# Reshaping a minibinder against a PemK/MazF toxin

The surface this binder covers combines exposed beta strands, their neighbouring loops and the end of a helix, with charged side chains scattered among hydrophobic ones. It belongs to a type II toxin-antitoxin system PemK/MazF family toxin from Hankyongella ginsenosidimutans.

Target sequence: MQTPRPSPIFKSLVQILSRDWRFGHVALVRYPHVEQAMPQWRPALVVRSFETPVATLLWVLMITSADHRGWHGDVDIEALEIAGLRLPSIVRTAKIATIEAHAVHCIGTLAEEDRTKVAAAIDFKIS

Starting minibinder, 72 residues: MLSDEQVRRILRLMVRKARRYRENPPPDEENRLEADDRDILEFVVFEGGSIEAFNERILRILEEALEEEEEE

In silico complex, binder last:
């Protein structure tokens, strides 16, 4: 017994519009404050995706203002525009979160030099 | 890119931290996240359009993934 599947054309169109999350994608994650009506959106760097029968999960590192720099493992983002960022920002490699992929929007991609620095920082932290 | 060893280690740390939060949750979800800022690796679990520092459903998914990784 087989479940119905979309037509080949529909599947191709959906796959073109779908986001395959990979290391380096920058996602905008909703961070609602329970006491406030205004949404709080925060950028986060995708480091890995996991497909499960019930959900696609993402591991993300939080991105914050460079004004908050000071934790060991903070990595400055040099190429802000391609990452979808407008203000000086850092990747906080000490803060990793698990989120559902349907809850986020892609806003950019970390440049290769910045990805390399993040990968090195992660490797150092868990070596 | 994360190696399989790095993934397994991160997954183990996440499950351990999530279990500790389940056993002893802090009274303030945001302060719980900030209170863990000094750890080398923090665990944060989000769901949908809201932040839940701890999510039982996601914890079970991570536990199953860890069991599969350790079987190999």
């Amino acid at each position: 017994m087989q479940t119905p599947r979309p037509s080949p054309i529909f599947k191709s169109l959906v796959q073109i519009l779908s986001r395959d999350w990979r290391f380096g994608h920058v996602a905008l994650v909703r961070y609602p404050h329970v006491e406030q009506a205004m949404p709080q959106w925060r950028p986060a760097l995708v480091v890995r995706s996991f497909e499960t029968p019930v959900a696609t999960l993402l591991w993300v590192l939080m991105i914050t203002s460079a004004d908050h720099r000071g934790w060991h493992g903070d990595v400055d983002i040099e190429a802000l525009e391609i990452a979808g960022l407008r203000l000086p920002s850092i990747v906080r490699t000490a803060k990793i979160a698990t989120i559902e992929a349907h809850a986020v929007h892609c806003i950019g991609t970390l440049a290769e030099e910045d990805r390399t620095k993040v990968a090195a920082a992660i490797d150092f932290k868990i070596s | 890119m994360l190696s399989d060893e790095q993934v397994r280690r991160i997954l183990r740390l996440m499950v351990r931290k999530a279990r500790r939060y389940r056993e002893n949750p802090p009274p303030d979800e945001e302060n719980r996240l900030e209170a863990d800022d000094r750890d080398i690796l923090e665990f944060v679990v989000f769901e949908g359009g809201s932040i839940e520092a701890f999510n039982e459903r996601i914890l079970r998914i991570l536990e199953e993934a860890l069991e599969e990784e350790e079987e190999e």

All structures and outcomes here are computed, and none has been measured in a lab. Each design is made from, and compared with, the current lead, initially the starting minibinder.

## Design 1: N31Y+F46V+E72Q

What happens when N31Y+F46V+E72Q alters a helix, a loop and the binder's tail?

Result: It ranks about the same and is set aside. Binder Phe46 rests against target Tyr31 and Ile99, while valine finds no lasting partner, suggesting this packing is dispensable. Binder positions 31 and 72 stay out of the interface.

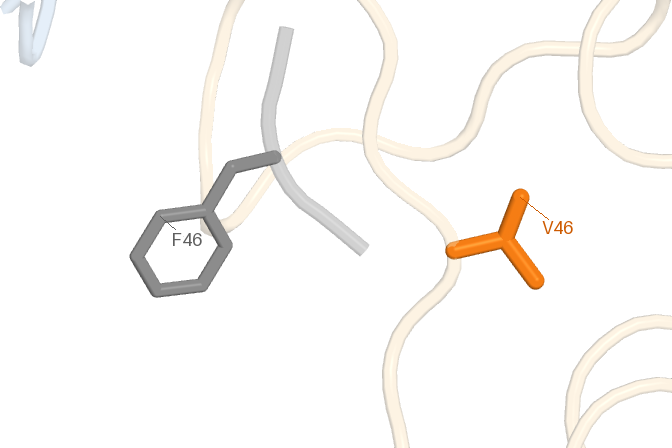
F46V with the old binder overlaid on the new pose, the old side chain gray and the new orange; target residues, otherwise blue, are too distant to draw. Throughout, dashed lines are the polar contacts of just the one model drawn; the text goes by what most predictions agree on, which may be fewer bonds.

## Design 2: V7T+S50L+R57K

How does the binder respond to V7T+S50L+R57K?

Result: It ranks better and becomes the current lead. Binder Thr7 keeps valine's packing against target Arg48, Phe50 and Trp59, and its similar but more polar shape comes with a hydrogen bond to Arg48. Binder Lys57 preserves the salt bridge to target Glu100, and Leu50 has no stable contact. The binder also repositions, pairing its Glu52 with target Lys95. No single substitution can claim the gain.

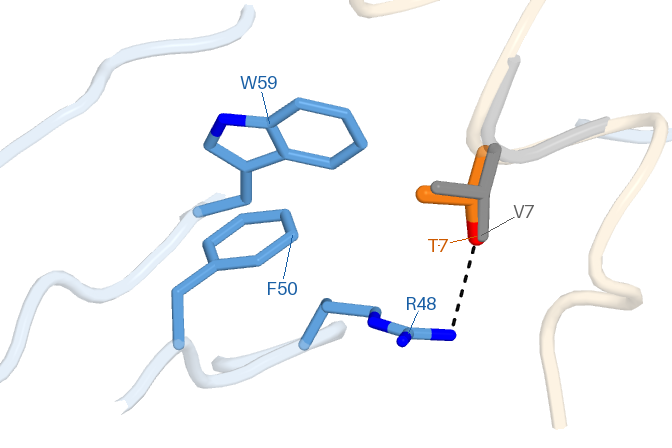
V7T beside target Arg48, Phe50 and Trp59.

## Design 3: I10L+F43M

Do the hydrophobic exchanges in I10L+F43M matter?

Result: The ranking is essentially level, so the current lead stays. Binder residue 10 still touches target Trp59 but trades Ile126 for Ile96. Binder Met43 keeps the backbone hydrogen bond to target Ile96, a bond that needs no aromatic ring.

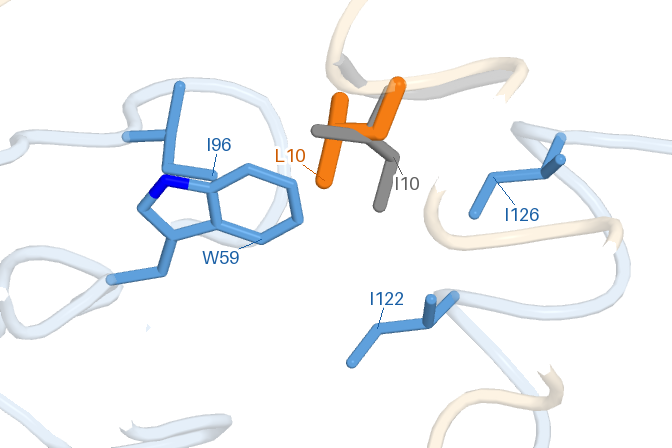
I10L among target Trp59, Ile96, Ile122 and Ile126.

## Design 4: I40D+F46P

What does I40D+F46P do at either end of the binder's first strand?

Result: This design ranks far worse. In the current lead, binder Ile40 lies against target Tyr31, Pro32, Ala97 and Ile99, while binder Phe46 now meets target Lys125 and Ile126. The variant cannot be placed reliably, so its contacts are unknown. Charge on a hydrophobic patch and proline's backbone restriction are both plausible causes.

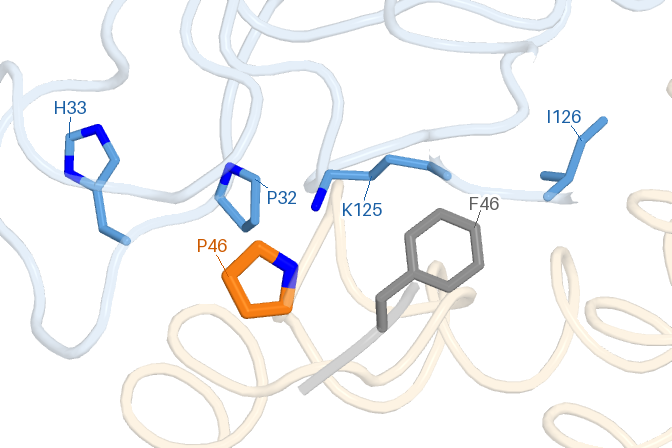
F46P overlaid on the earlier pose, with target Pro32, His33, Lys125 and Ile126.

## Design 5: I61V

How does I61V, one carbon smaller, fare in the third helix?

Result: It ranks worse. Binder Ile61 reaches target Thr52, Val54 and Leu57, but valine no longer meets Val54. The shorter side chain probably fills this patch less well.

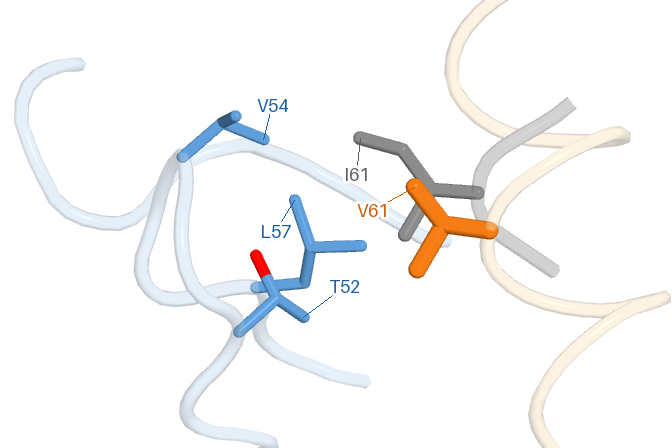
I61V facing target Thr52, Val54 and Leu57.

## Design 6: E42I

What follows when E42I makes a charged strand position hydrophobic?

Result: The design ranks better and takes over as the current lead. Binder Glu42 has a hydrogen bond to target Tyr31 and a salt bridge to Lys95. Isoleucine instead packs against both and against target Pro32, while binder Glu52 picks up a hydrogen bond to that tyrosine. The rings and lysine's hydrocarbon stem apparently suit a nonpolar neighbour.

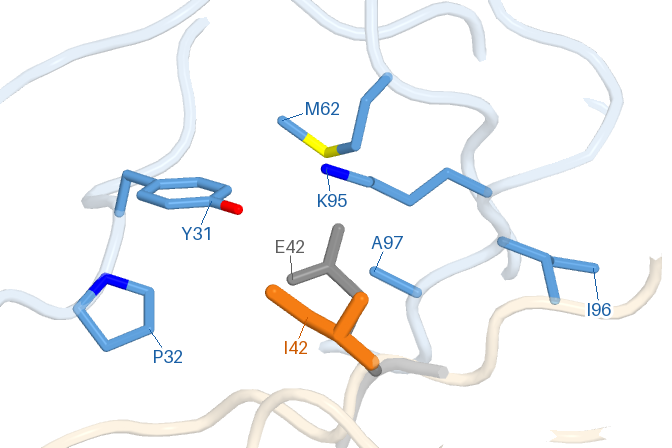
E42I with target Tyr31, Pro32, Lys95 and nearby residues.

## Design 7: R38T+D39V+F46P

Where do the loop substitutions R38T+D39V+F46P leave the binder?

Result: They rank worse. The current lead sets Arg38 against target Pro32 and Phe46 against target Ala94, and its Asp39 backbone bonds to target Glu100. The pose moves, and none of the replacements holds a contact. Those losses may outweigh any relief from removing a negative charge near that glutamate.

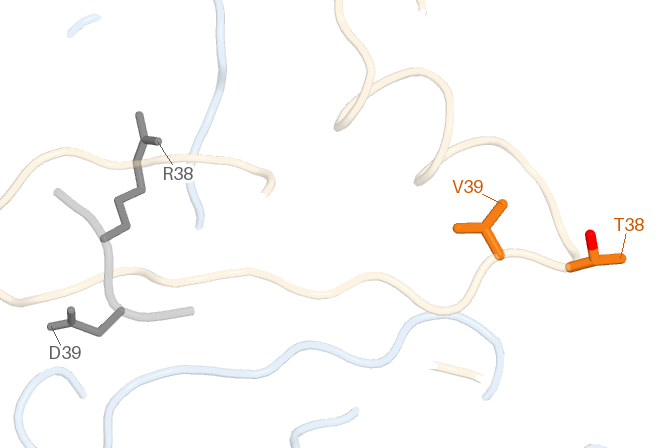
D39V and R38T with the old binder overlaid on the new pose and no target residue near enough to draw.

## Design 8: L11V

Does L11V make a difference in the first helix?

Result: Yes, it ranks far worse. Both side chains touch target Trp59, so the contacts do not explain the drop. Valine's shorter reach and lower helix propensity are possible reasons.

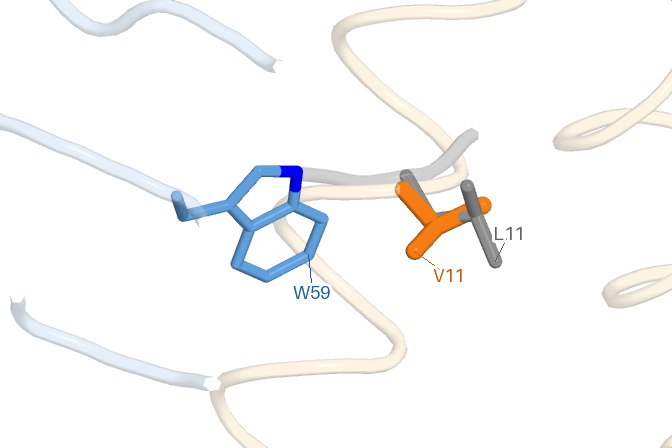
L11V next to target Trp59.

## Design 9: R38Q+F43Y+L62A

What comes of R38Q+F43Y+L62A, spread over loop, strand and helix?

Result: The combination ranks far worse. Binder Leu62 packs against target Thr98, whereas alanine only grazes target Leu57. In the altered pose, binder residue 43 loses its backbone bond to target Ile96, and residue 38 leaves target Pro32. Disrupted strand pairing may contribute, though the responsible substitution is unclear.

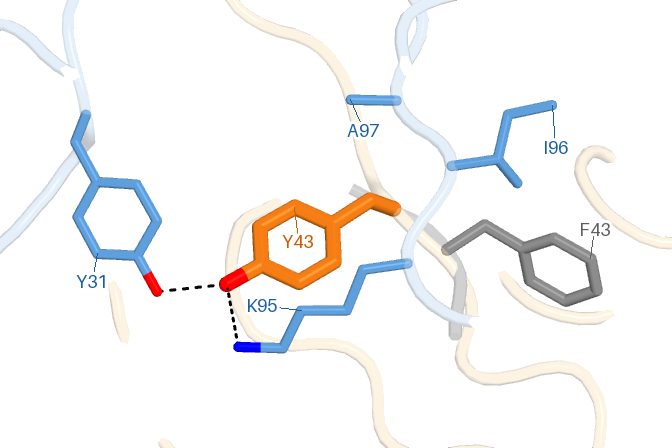
F43Y near target Tyr31, Lys95, Ile96 and Ala97.

## Design 10: I42V+I61L

How does replacing two isoleucines through I42V+I61L turn out?

Result: It ranks better, and both substitutions carry forward. Binder Val42 retains target Tyr31 and Lys95 but releases Pro32. Binder Leu61 keeps target Leu57 and exchanges Thr52 and Val54 for Glu100, so touching Val54 is not itself essential. Additional contacts, including a salt bridge from binder Glu69 to target Arg48, suggest a better overall fit.

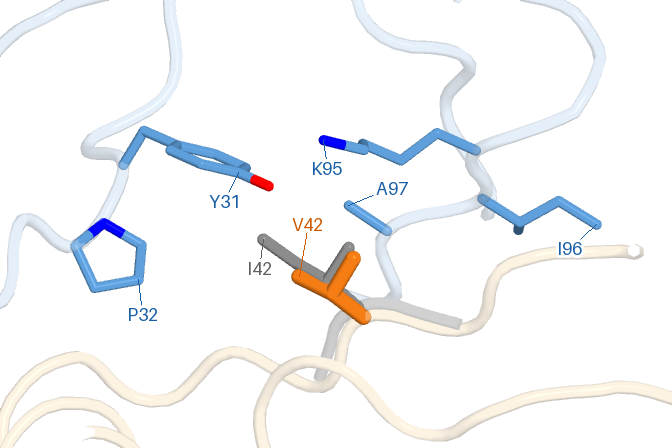
I42V with target Tyr31, Pro32, Lys95, Ile96 and Ala97.

## Design 11: L41H+K57R

What if L41H+K57R puts histidine in the strand and restores an arginine?

Result: The pair ranks worse. Binder Leu41 bonds through its backbone to target Thr98, while histidine only brushes that stretch. Binder Arg57 maintains the salt bridge to target Glu100, making the strand substitution the likelier cause.

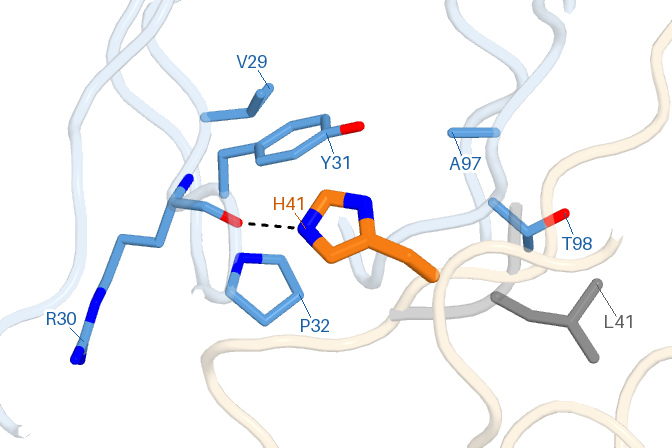
L41H near target Tyr31, Ala97, Thr98 and their neighbours.

## Design 12: R38D+L61V

What is the effect of R38D+L61V, a charge reversal plus a smaller side chain?

Result: It ranks far worse. Binder residue 38 leaves target Pro32, and binder Val61 touches target Thr52 and Leu57 but not Glu100. The pose changes, and the salt bridge to target Arg48 disappears. This echoes the earlier valine at 61, though the aspartate may share the blame.

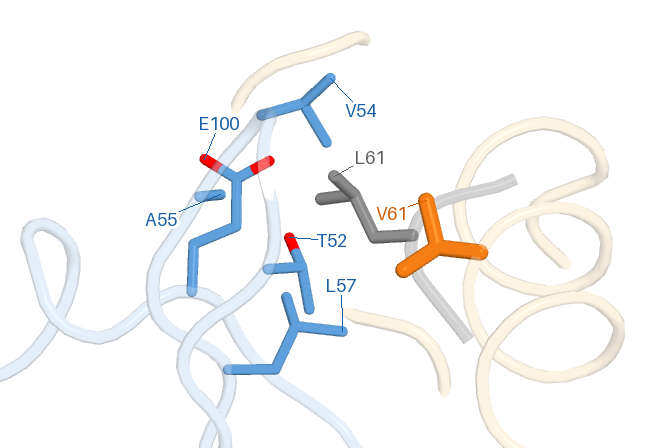
L61V among target Thr52, Val54, Ala55, Leu57 and Glu100.

## Design 13: V44I+E47P

How does V44I+E47P play out where the first strand runs into a loop?

Result: It ranks better, giving a new current lead. Binder Ile44 meets target Trp71 and Lys95, as valine does, while binder Phe46 lets go of that tryptophan. Position 47 has no firm contact before or after. The contacts offer no clear explanation, but fuller packing or a stiffer loop could help.

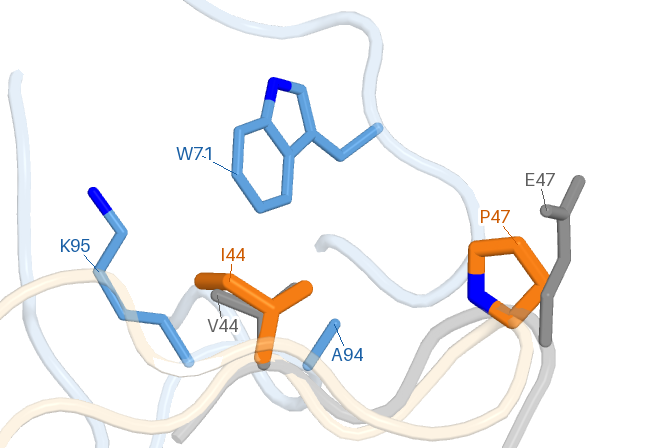
V44I and E47P with target Trp71, Ala94 and Lys95.

## Design 14: K57R+E69V

What does K57R+E69V do at the third helix's salt bridges?

Result: The ranking hardly moves, and neither substitution is kept. Binder Arg57 still pairs with target Glu100. Binder Val69 gives up the bridge to target Arg48 and merely skims Phe50, suggesting that this bridge adds little.

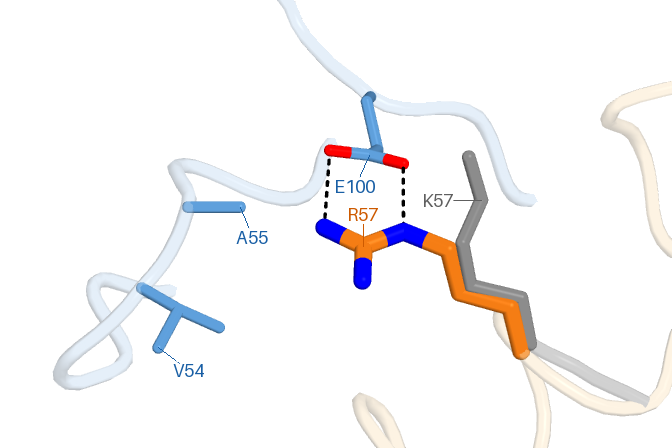
K57R beside target Val54, Ala55 and Glu100.

## Design 15: L41N+F43G+L61K

What happens when L41N+F43G+L61K replaces three hydrophobic side chains?

Result: This one ranks far worse. Binder Lys61 gains a salt bridge to target Glu100, and binder Asn41 keeps its backbone bond to target Thr98. However, binder Gly43 loses the bond to target Ile96, and binder Val42 and Ile44 lose packing. Flexible glycine may loosen the strand by more than new charge pairs can offset.

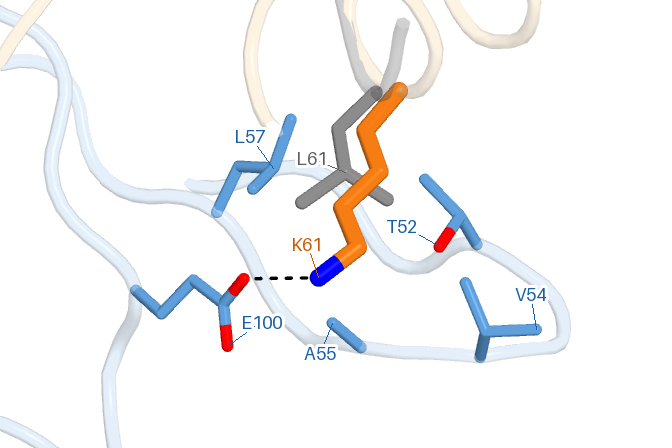
L61K among target Thr52, Val54, Ala55, Leu57 and Glu100.

## Design 16: D39L+E68K+E69V

How does a less acidic binder, D39L+E68K+E69V, compare?

Result: It ranks worse. Binder positions 39 and 68 lose only glancing contacts, and position 69 loses its bridge to target Arg48. Since E69V is tolerated alongside K57R, the other substitutions are likelier causes, although the contacts do not show why.

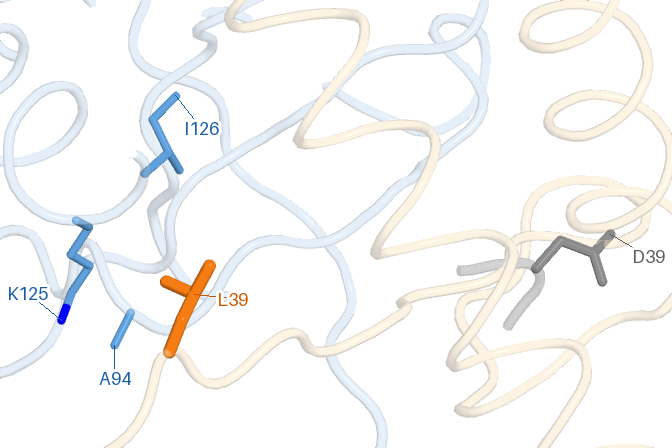
D39L with the old binder overlaid on the new pose, showing target Ala94, Lys125 and Ile126.

## The overall best design

Design 13 finishes on top, ranking far better than the start, with a confidently predicted interface. It carries V7T+E42V+V44I+E47P+S50L+R57K+I61L.

Final sequence: MLSDEQTRRILRLMVRKARRYRENPPPDEENRLEADDRDILVFIVFPGGLIEAFNEKILRLLEEALEEEEEE

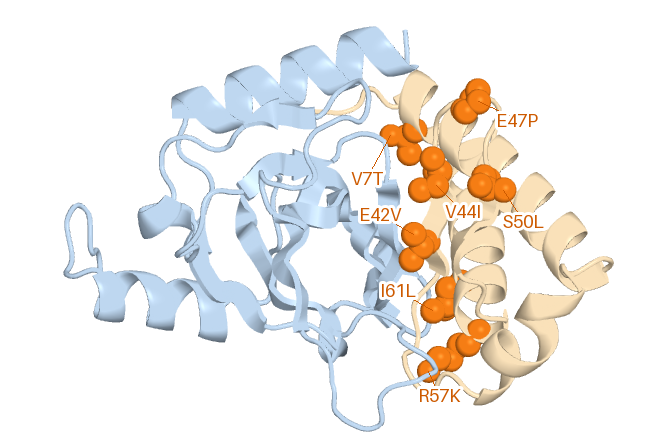
The final complex, with the target pale blue, the binder pale orange and side chains that differ from the start as orange spheres.

## What this target wants

The predictions favor a helix that covers target Trp59 with hydrophobic side chains, here binder Ile10, Leu11 and Met14. Leucine at 11 is strongly preferred to valine, and threonine at 7 offers a hydrogen bond to target Arg48.

They also favor a strand whose backbone, at binder positions 41, 43 and 45, pairs with target Thr98, Ile96 and Ala94. Between these, valine or isoleucine at 42 and 44 covers target Tyr31, Lys95 and Trp71. On the third helix, leucines at 61 and 62 cover target Leu57, and either lysine or arginine at binder position 57 pairs with target Glu100.

For predicted binding, avoid valine at binder positions 11 and 61. Combined substitutions also argue, less directly, against aspartate at 40, proline at 46, replacing binder Arg38 or Asp39, and gaining salt bridges at the expense of strand pairing and packing.